The starting design is an antibody Fv, a VH chain paired with a VL chain, and it has no well-defined position on its target, a DUF465 domain-containing protein from Rhodobacterales. All structures and binding effects here are computed, not measured.

Target sequence: MLTLDATSGKSTKPVKSSENMTKNDVLRVKLEVLKREHRDLDDAIAALQEKPAPDPLTVRRLKKQKLSLKDRISVLEDQLTPDIIA

Starting design: VH: QVQLVESGGGVVRPGRSLRLSCAASGFTFSNYDMNWVRQAPGKGLEWVAYIDIDGSNKYYRDSVKGRFTISRDDSKNTLYLQMNSLRTEDTAVYYCARDPLGYEDGKLIPSDGGVWGLGTTVTVSS VL: DIVMTQSPLSLSVTPGEPASISCRSSQSLEEAPGVSYLDWYLQKPGHSPQLLIYLEFIRASGVPDRFSGSGSGTEYTLKISRVEAEDVGVYYCMQNRDGRRTFGQGTKLEIK

Backbone model:
Amino acid sequence: MLTLDATSGKSTKPVKSSENMTKNDVLRVKLEVLKREHRDLDDAIAALQEKPAPDPLTVRRLKKQKLSLKDRISVLEDQLTPDIIA
Amino acid sequence: QVQLVESGGGVVRPGRSLRLSCAASGFTFSNYDMNWVRQAPGKGLEWVAYIDIDGSNKYYRDSVKGRFTISRDDSKNTLYLQMNSLRTEDTAVYYCARDPLGYEDGKLIPSDGGVWGLGTTVTVSS
Amino acid sequence: DIVMTQSPLSLSVTPGEPASISCRSSQSLEEAPGVSYLDWYLQKPGHSPQLLIYLEFIRASGVPDRFSGSGSGTEYTLKISRVEAEDVGVYYCMQNRDGRRTFGQGTKLEIK
């Protein structure tokens, strides 16, 4: 969380922009996107495996992508957890 | 449909002024930082100016600083570029471009994709 | 200003084959591990640019998973695992480290 409401100018809403974007703001956005992609990939793999003759090359490619996403998510979460208490 | 539409381009002589407008629709304009980017004929992309969501921070490429002014009117969902003292090297297609990241209730949110207009052509010639 | 240098400037690829485009910055774009301010854009022939990748490796919505970004410090790479006909156009990297955005020169990708 970069900034709270400023006392100057009487604004009650925090203003965030690329100028005020913190490392933690960036990490949270990246995690949100990667976790959504991981869930979508899970659903796609499950749907393919329910078919009578699933394409094994496609399933293997998607599972590899899912593992890569999980690794990236873990790295980012490690950077966020000790210093960020919401 | 998320959309940006530029207008105000034209043919002018060196030393004259133009004002470009960019009308936004289909998204909450006030949640996004905005840019002007230009592309001279047959050339690459060149960033021109930036304005943040409340207008308190503005940046310009050095070659236009002091001549161009970026501004926004969130009540009209419109971005502007006032171009004074135009030079032949300012000849380009000018794009209005939304920043990739947005802000909602003070929180950064992921992009739905880049949003660029179709551009408006500015030709500065004698 | 941070100078962005792309290589190659032109690339001709057989459909189905991989492609790789490099972008080097004159200063580090990395604030911390996993936090680099580097975007990738594609401009298809006759069209406005479109966002592919932001914040180094995050794909924009609707961008196929055959596109991936990587890198750190001053060196960044866009990879296309299997080039398709619709991938033709000019690719640009852009940095947003210090508020004064700069683009690379562009890399033109063609189908062989």

Numbering runs sequentially along each chain, not by an antibody scheme. Binder residues are labeled VH or VL, and the residues they touch belong to the target.

The first variant combines VH Y103H/G106D in CDR-H3 with VL P33T in CDR-L1, none of whose original residues has a reliable contact. It is predicted to bind less tightly than the starting design, which stays the running best. Its placement is also uncertain, so contacts cannot explain the loss.

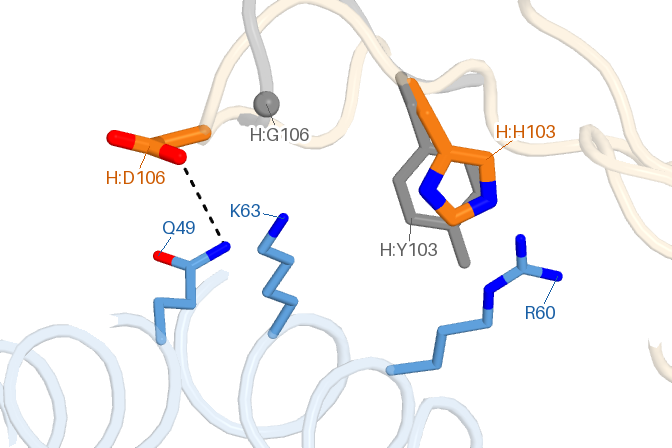
VH Y103H/G106D in an overlay with target Q49, R60 and K63, with old side chains gray, new ones orange and target residues blue. In every panel, a dashed line is a polar contact in that particular model; a bond that most other predictions lack is treated as absent in the text.

Next come VH D33E in CDR-H1 and VL A32L/V35L in CDR-L1, again with no known partners. In the model, they appear to leave binding about the same and are not kept. The longer side chains still give the antibody no definite position.

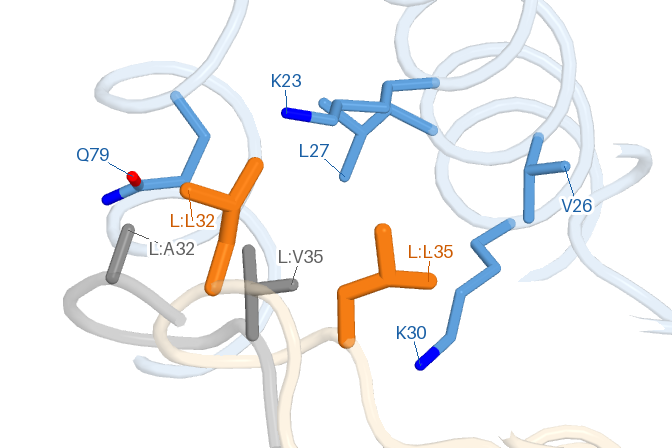
VL A32L/V35L beside target K23, V26, L27, K30 and Q79.

VH D33T joins VL V35D/F57Y, reaching into CDR-L2 of the still unplaced antibody. The predicted grip on the target loosens. A hydrophobic side chain has become acidic at VL 35, but without a dependable structure the cause stays open.

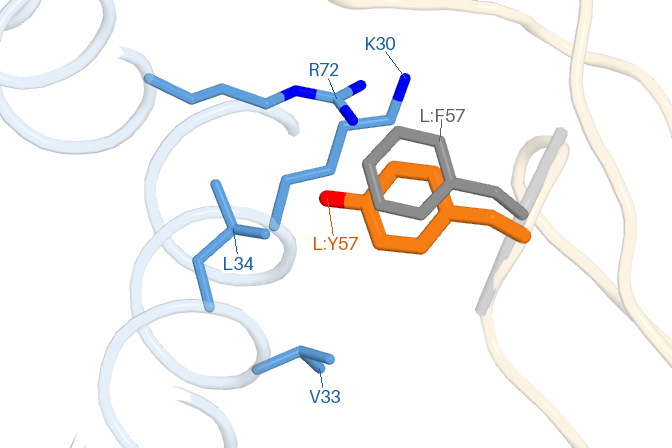
VL F57Y in an overlay with target K30, V33, L34 and R72.

VH D52N/N57Q in CDR-H2 is paired with VL V35L, all at positions without established contacts. The computed result is a large improvement, and this becomes the running best. The antibody now settles into place: VL L35 packs against target V26 and L27, VH Q57 rests on and hydrogen-bonds to N20, and VH N52 grazes S17. Leucine plausibly reaches that hydrophobic stretch of helix better than valine. Yet VL V35L brought no gain with different companions earlier, so the credit belongs to the combination.

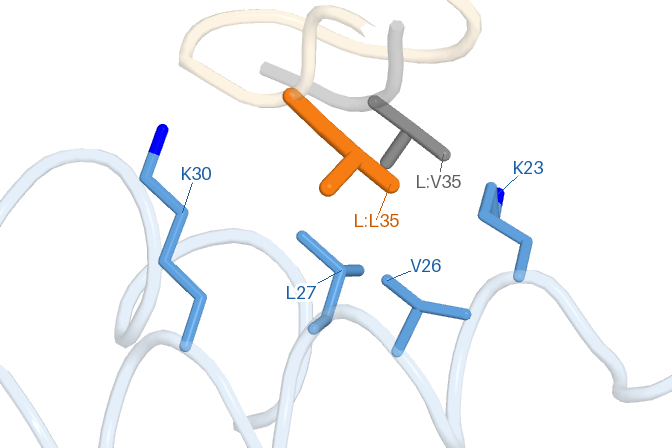
VL V35L beside target K23, V26, L27 and K30.

On this background come VH S56N/Y103V and VL L35Y. VH S56 has no stable partner, VH Y103 brushes target M21, and VL L35 covers V26 and L27. The prediction is that this variant binds far less tightly than the running best. The antibody shifts, VL Y35 lands on T22 and K23, and VH L108 leaves V26 and V29 for S17. VH V103 only skims K16 and S17, while VH N56 stays free. Tyrosine may be too bulky for the leucine's place.

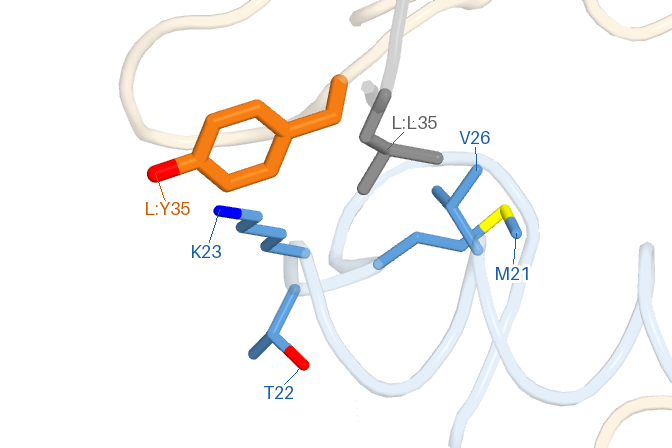
VL L35Y in an overlay with target M21, T22, K23 and V26.

The next variant is VH D54N/P110A with VL F57M. VH D54 grazes target K16, VH P110 lies against V29, E32 and V33, and VL F57 against L34, L69 and R72. As modeled, the substitutions appear to enhance binding, and they are carried forward. VL M57 keeps L34 and R72 while trading L69 for K30, VH A110 only brushes V29 and V33, and VH N54 has no lasting contact. Flexible methionine may fit better between the long lysine and arginine side chains, or losing proline may relax CDR-H3.

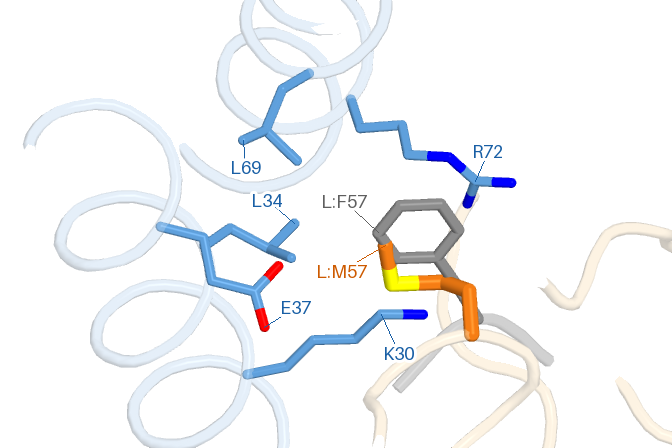
VL F57M among target K30, L34, E37, L69 and R72.

VH Q57E/K107I/I109E makes the heavy chain more negative. In the running best, VH Q57 no longer holds a steady contact, VH K107 forms a salt bridge with target E32, and VH I109 skims V29. The modeled grip loosens. The antibody shifts, with VH I107 just reaching R28, VH E57 grazing S17 and E19, and VH E109 close to E32. Replacing an attraction to E32 with a repulsion is a likely cost.

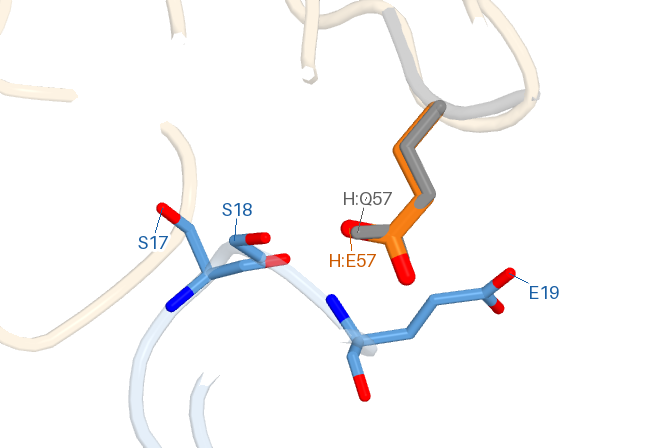
VH Q57E in an overlay with target S17, S18 and E19.

VL P33L/L55F/I58E alters two light-chain loops. VL P33 sits on target Q79 and VL L55 on V26 and K30, with backbone hydrogen bonds to Q79 and K30 respectively, while VL I58 covers K30 and V33. The computed result is a large regression from the running best. No reliable placement remains. Extra bulk at VL 33 and 55, or a charge in place of hydrophobic packing at VL 58, could each disrupt the fit.

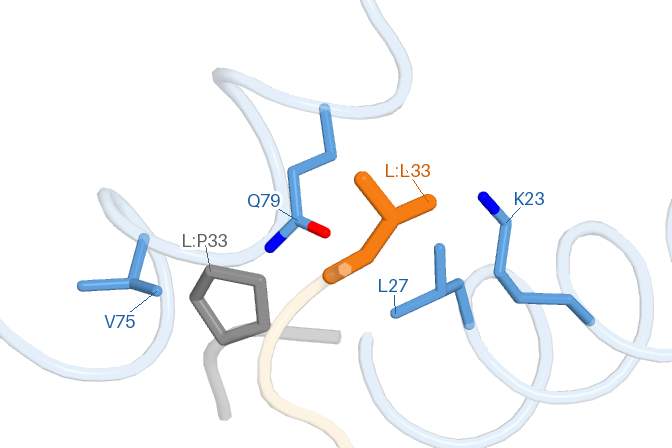
VL P33L in an overlay with target K23, L27, V75 and Q79.

VH L101T/L108I comes with VL G34I. VH L101 lightly touches target V26 and V29, VH L108 packs against D25, V26 and V29, and VL G34 makes a backbone hydrogen bond to K30. This variant is expected to bind far less tightly than the running best, and its position becomes uncertain. Glycine allows backbone shapes that isoleucine resists, so the bond to K30 may suffer, though both leucine replacements could also weaken packing.

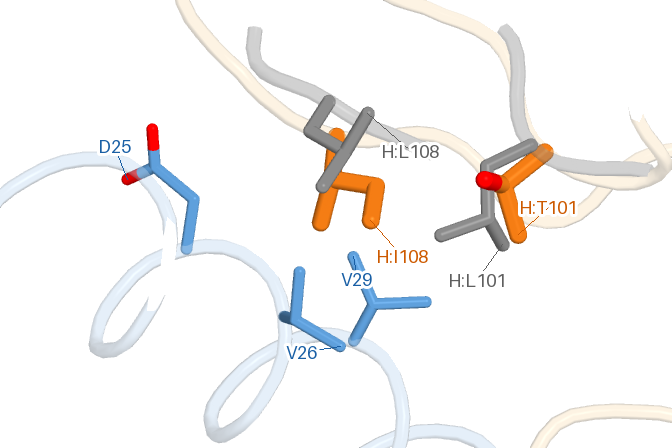
VH L101T/L108I in an overlay with target D25, V26 and V29.

VH Y103F is combined with VL P33Y/L35V. VH Y103 now has no consistent partner, whereas VL P33 holds target Q79 and VL L35 covers V26 and L27. In the model, binding appears severely impaired, and new contacts cannot be assigned. Returning to valine probably shortens the reach to the hydrophobic patch, and removing proline may loosen the same loop.

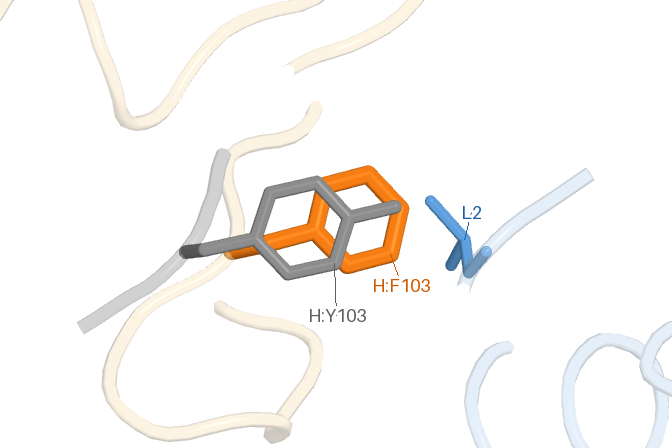
VH Y103F in an overlay with target residue L2.

In VH D33N/I109E/A110E, the original aspartate has no steady contact, the isoleucine skims target V29, and the alanine skims V29 and V33. The predicted grip neither tightens nor loosens appreciably, so the running best stands. VH E110 packs against V33 and forms a salt bridge with R36, and VH L101 settles onto V29, but VH E109 again sits near E32. The new attraction and the repulsion may roughly cancel.

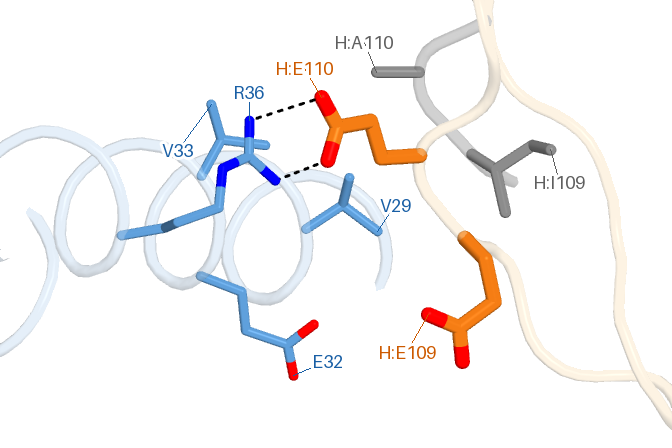
VH I109E/A110E beside target V29, E32, V33 and R36.

VH Q57L accompanies VL E31Y/L35S. The glutamine is unengaged, VL E31 leans on target K23, and VL L35 on V26 and L27. The computed outcome is a steep drop from the running best, with no clear binding position. Small, polar serine is probably a poor substitute for leucine on a hydrophobic surface, and tyrosine removes a negative charge beside K23.

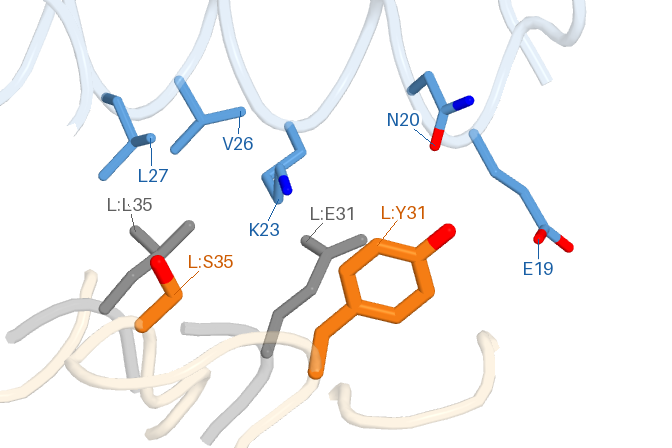
VL E31Y/L35S in an overlay with target E19, N20, K23, V26 and L27.

VH Q57F changes the same glutamine, this time with VL M57K/I58M. VL M57 lies against target K30, L34 and R72, and VL I58 against K30 and V33. The variant is predicted to bind much less tightly than the running best. It cannot be placed reliably, but a lysine between positively charged K30 and R72 is a reasonable suspect.

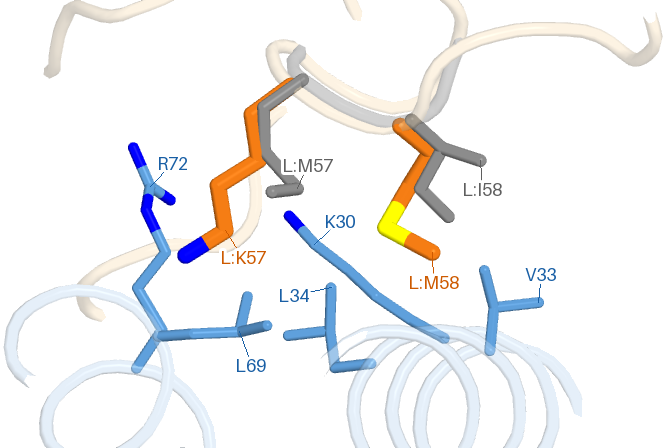
VL M57K/I58M in an overlay with target K30, V33, L34, L69 and R72.

VH Q57R with VL P33S/M57L replaces the free glutamine, the proline on target Q79, and the methionine on K30, L34 and R72. Modeled together, they appear to impair binding greatly, leaving no settled arrangement. Serine lacks proline's rigidity, and branched leucine may not fit where methionine does, although neither effect is isolated here.

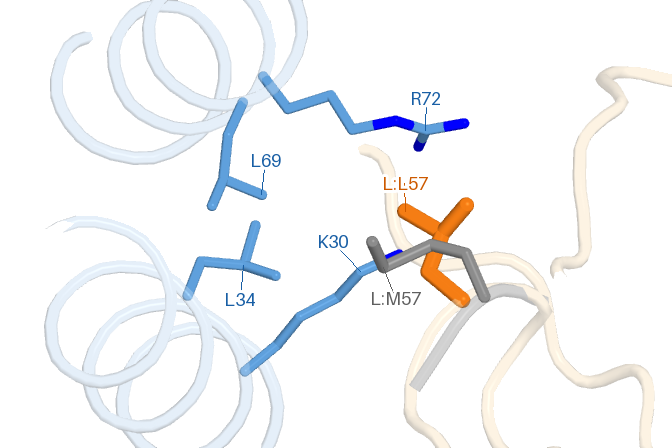
VL M57L in an overlay with target K30, L34, L69 and R72.

VH Q57L/Y103F/I109L involves residues with little direct contact, as only VH I109 brushes the target, at V29. The computed grip loosens sharply, and the antibody loses its defined position. The earlier contacts do not explain this. An effect on loop shape is possible, even from conservative substitutions.

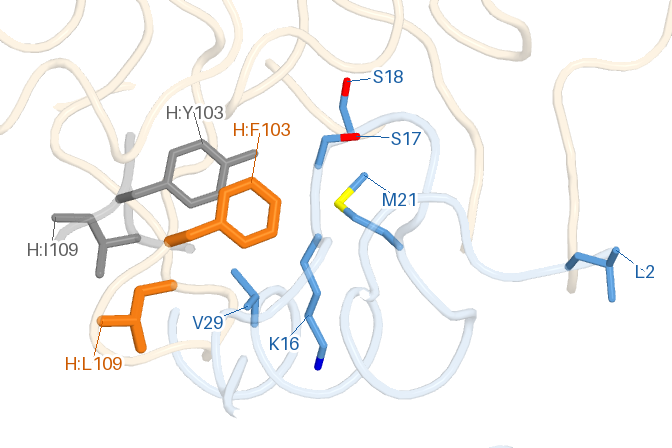
VH Y103F/I109L with target L2, K16, S17, S18, M21 and V29.

Next is VL A32V/Y37F/E56D. VL A32 grazes target K23 and Q79, VL Y37 rests on V26, and VL E56 forms salt bridges with K30 and R72. The predicted result is a large regression. VL V32 packs against Q79, VL F37 keeps V26 and VH L101 gains M21, but VL D56 bridges only to K30, and VL P33 loses its hydrogen bond to Q79. Aspartate seems too short to serve both positive residues, and valine may nudge its neighboring proline.

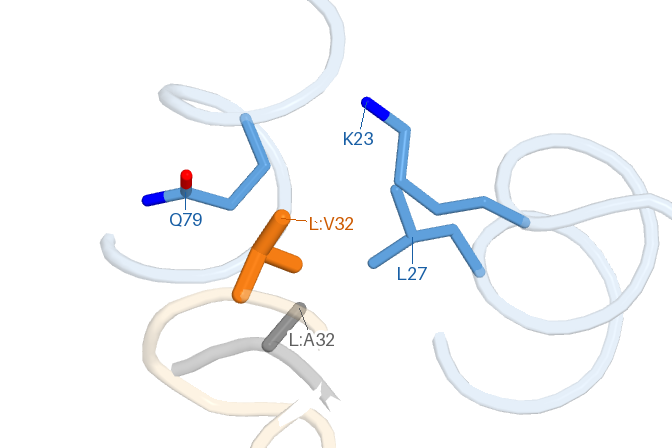
VL A32V beside target K23, L27 and Q79.

VH Y103T/L108M is joined by VL L35A. The tyrosine has no stable partner, VH L108 covers target D25, V26 and V29, and VL L35 covers V26 and L27. This variant is expected to bind far more weakly than the running best. The antibody shifts: VH M108 lies on K16, S17, S18 and M21, VH T103 hydrogen-bonds to the K16 backbone, and VL A35 meets K23 and V26. VL P33 lets go of Q79, and VL L55 stops packing against K30. The leucines probably anchor the antibody on the helix, and new contacts nearer the target's N-terminus apparently do not compensate.

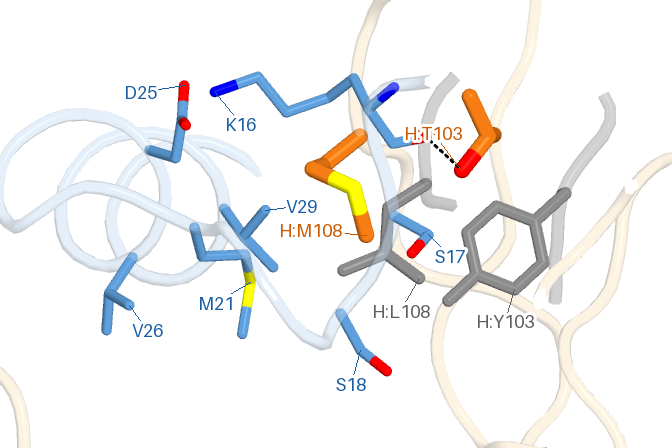
VH Y103T/L108M with target K16, S17, S18, M21, D25, V26 and V29.

VH Q57V/L101M/L108T replaces the unengaged glutamine, the leucine skimming target V26 and V29, and the leucine covering D25, V26 and V29. In the model, binding appears strongly impaired, with no trustworthy placement. Threonine is shorter and more polar than leucine, so it may cover those valines poorly.

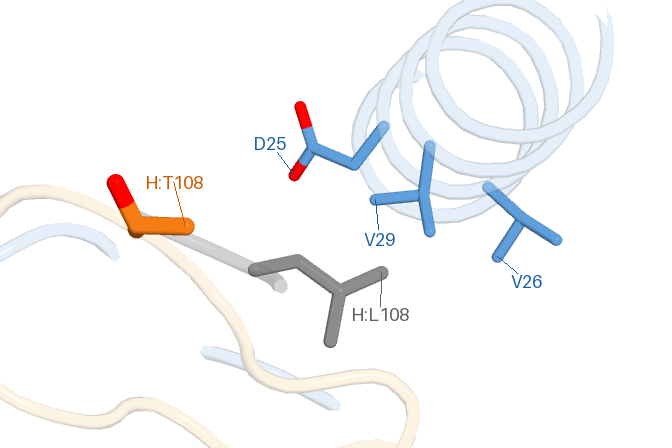
VH L108T in an overlay with target D25, V26 and V29.

The best design overall carries VH D52N/D54N/N57Q/P110A and VL V35L/F57M. It is predicted to bind far better than the start, with moderate confidence in the modeled interface.

Final design: VH: QVQLVESGGGVVRPGRSLRLSCAASGFTFSNYDMNWVRQAPGKGLEWVAYININGSQKYYRDSVKGRFTISRDDSKNTLYLQMNSLRTEDTAVYYCARDPLGYEDGKLIASDGGVWGLGTTVTVSS VL: DIVMTQSPLSLSVTPGEPASISCRSSQSLEEAPGLSYLDWYLQKPGHSPQLLIYLEMIRASGVPDRFSGSGSGTEYTLKISRVEAEDVGVYYCMQNRDGRRTFGQGTKLEIK

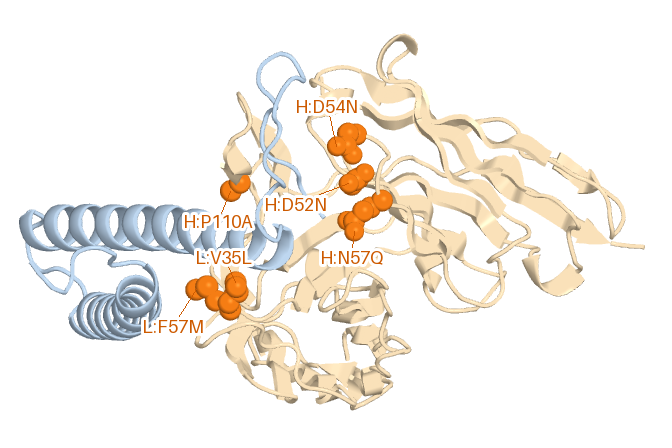
The whole final complex, with the target pale blue, the binder pale orange and side chains that differ from the start as orange spheres.

The predictions favor a binder that covers the target's hydrophobic helical surface at V26, L27, V29, V33 and L34 with mostly aliphatic side chains. That means leucines at VL 35, VL 55 and VH 108, isoleucine at VL 58 and flexible methionine at VL 57, helped by the ring of VL Y37. Around this patch they favor complementary charges: a glutamate at VL 56 long enough to reach target K30 and R72, and a lysine at VH 107 for E32. In CDR-L1, VL E31 leans on K23, while VL P33 and G34 supply backbone hydrogen bonds to Q79 and K30.

Because the substitutions came in groups, the warnings about single positions are inferences. The predictions argue against shrinking VL L35 or making it aromatic, replacing VH L108, shortening VL E56, or disturbing the proline and glycine of CDR-L1. They also favor keeping like charges apart, with no positive side chain at VL 57 beside target K30 and R72, and no uncompensated negative one at VH 109 beside E32.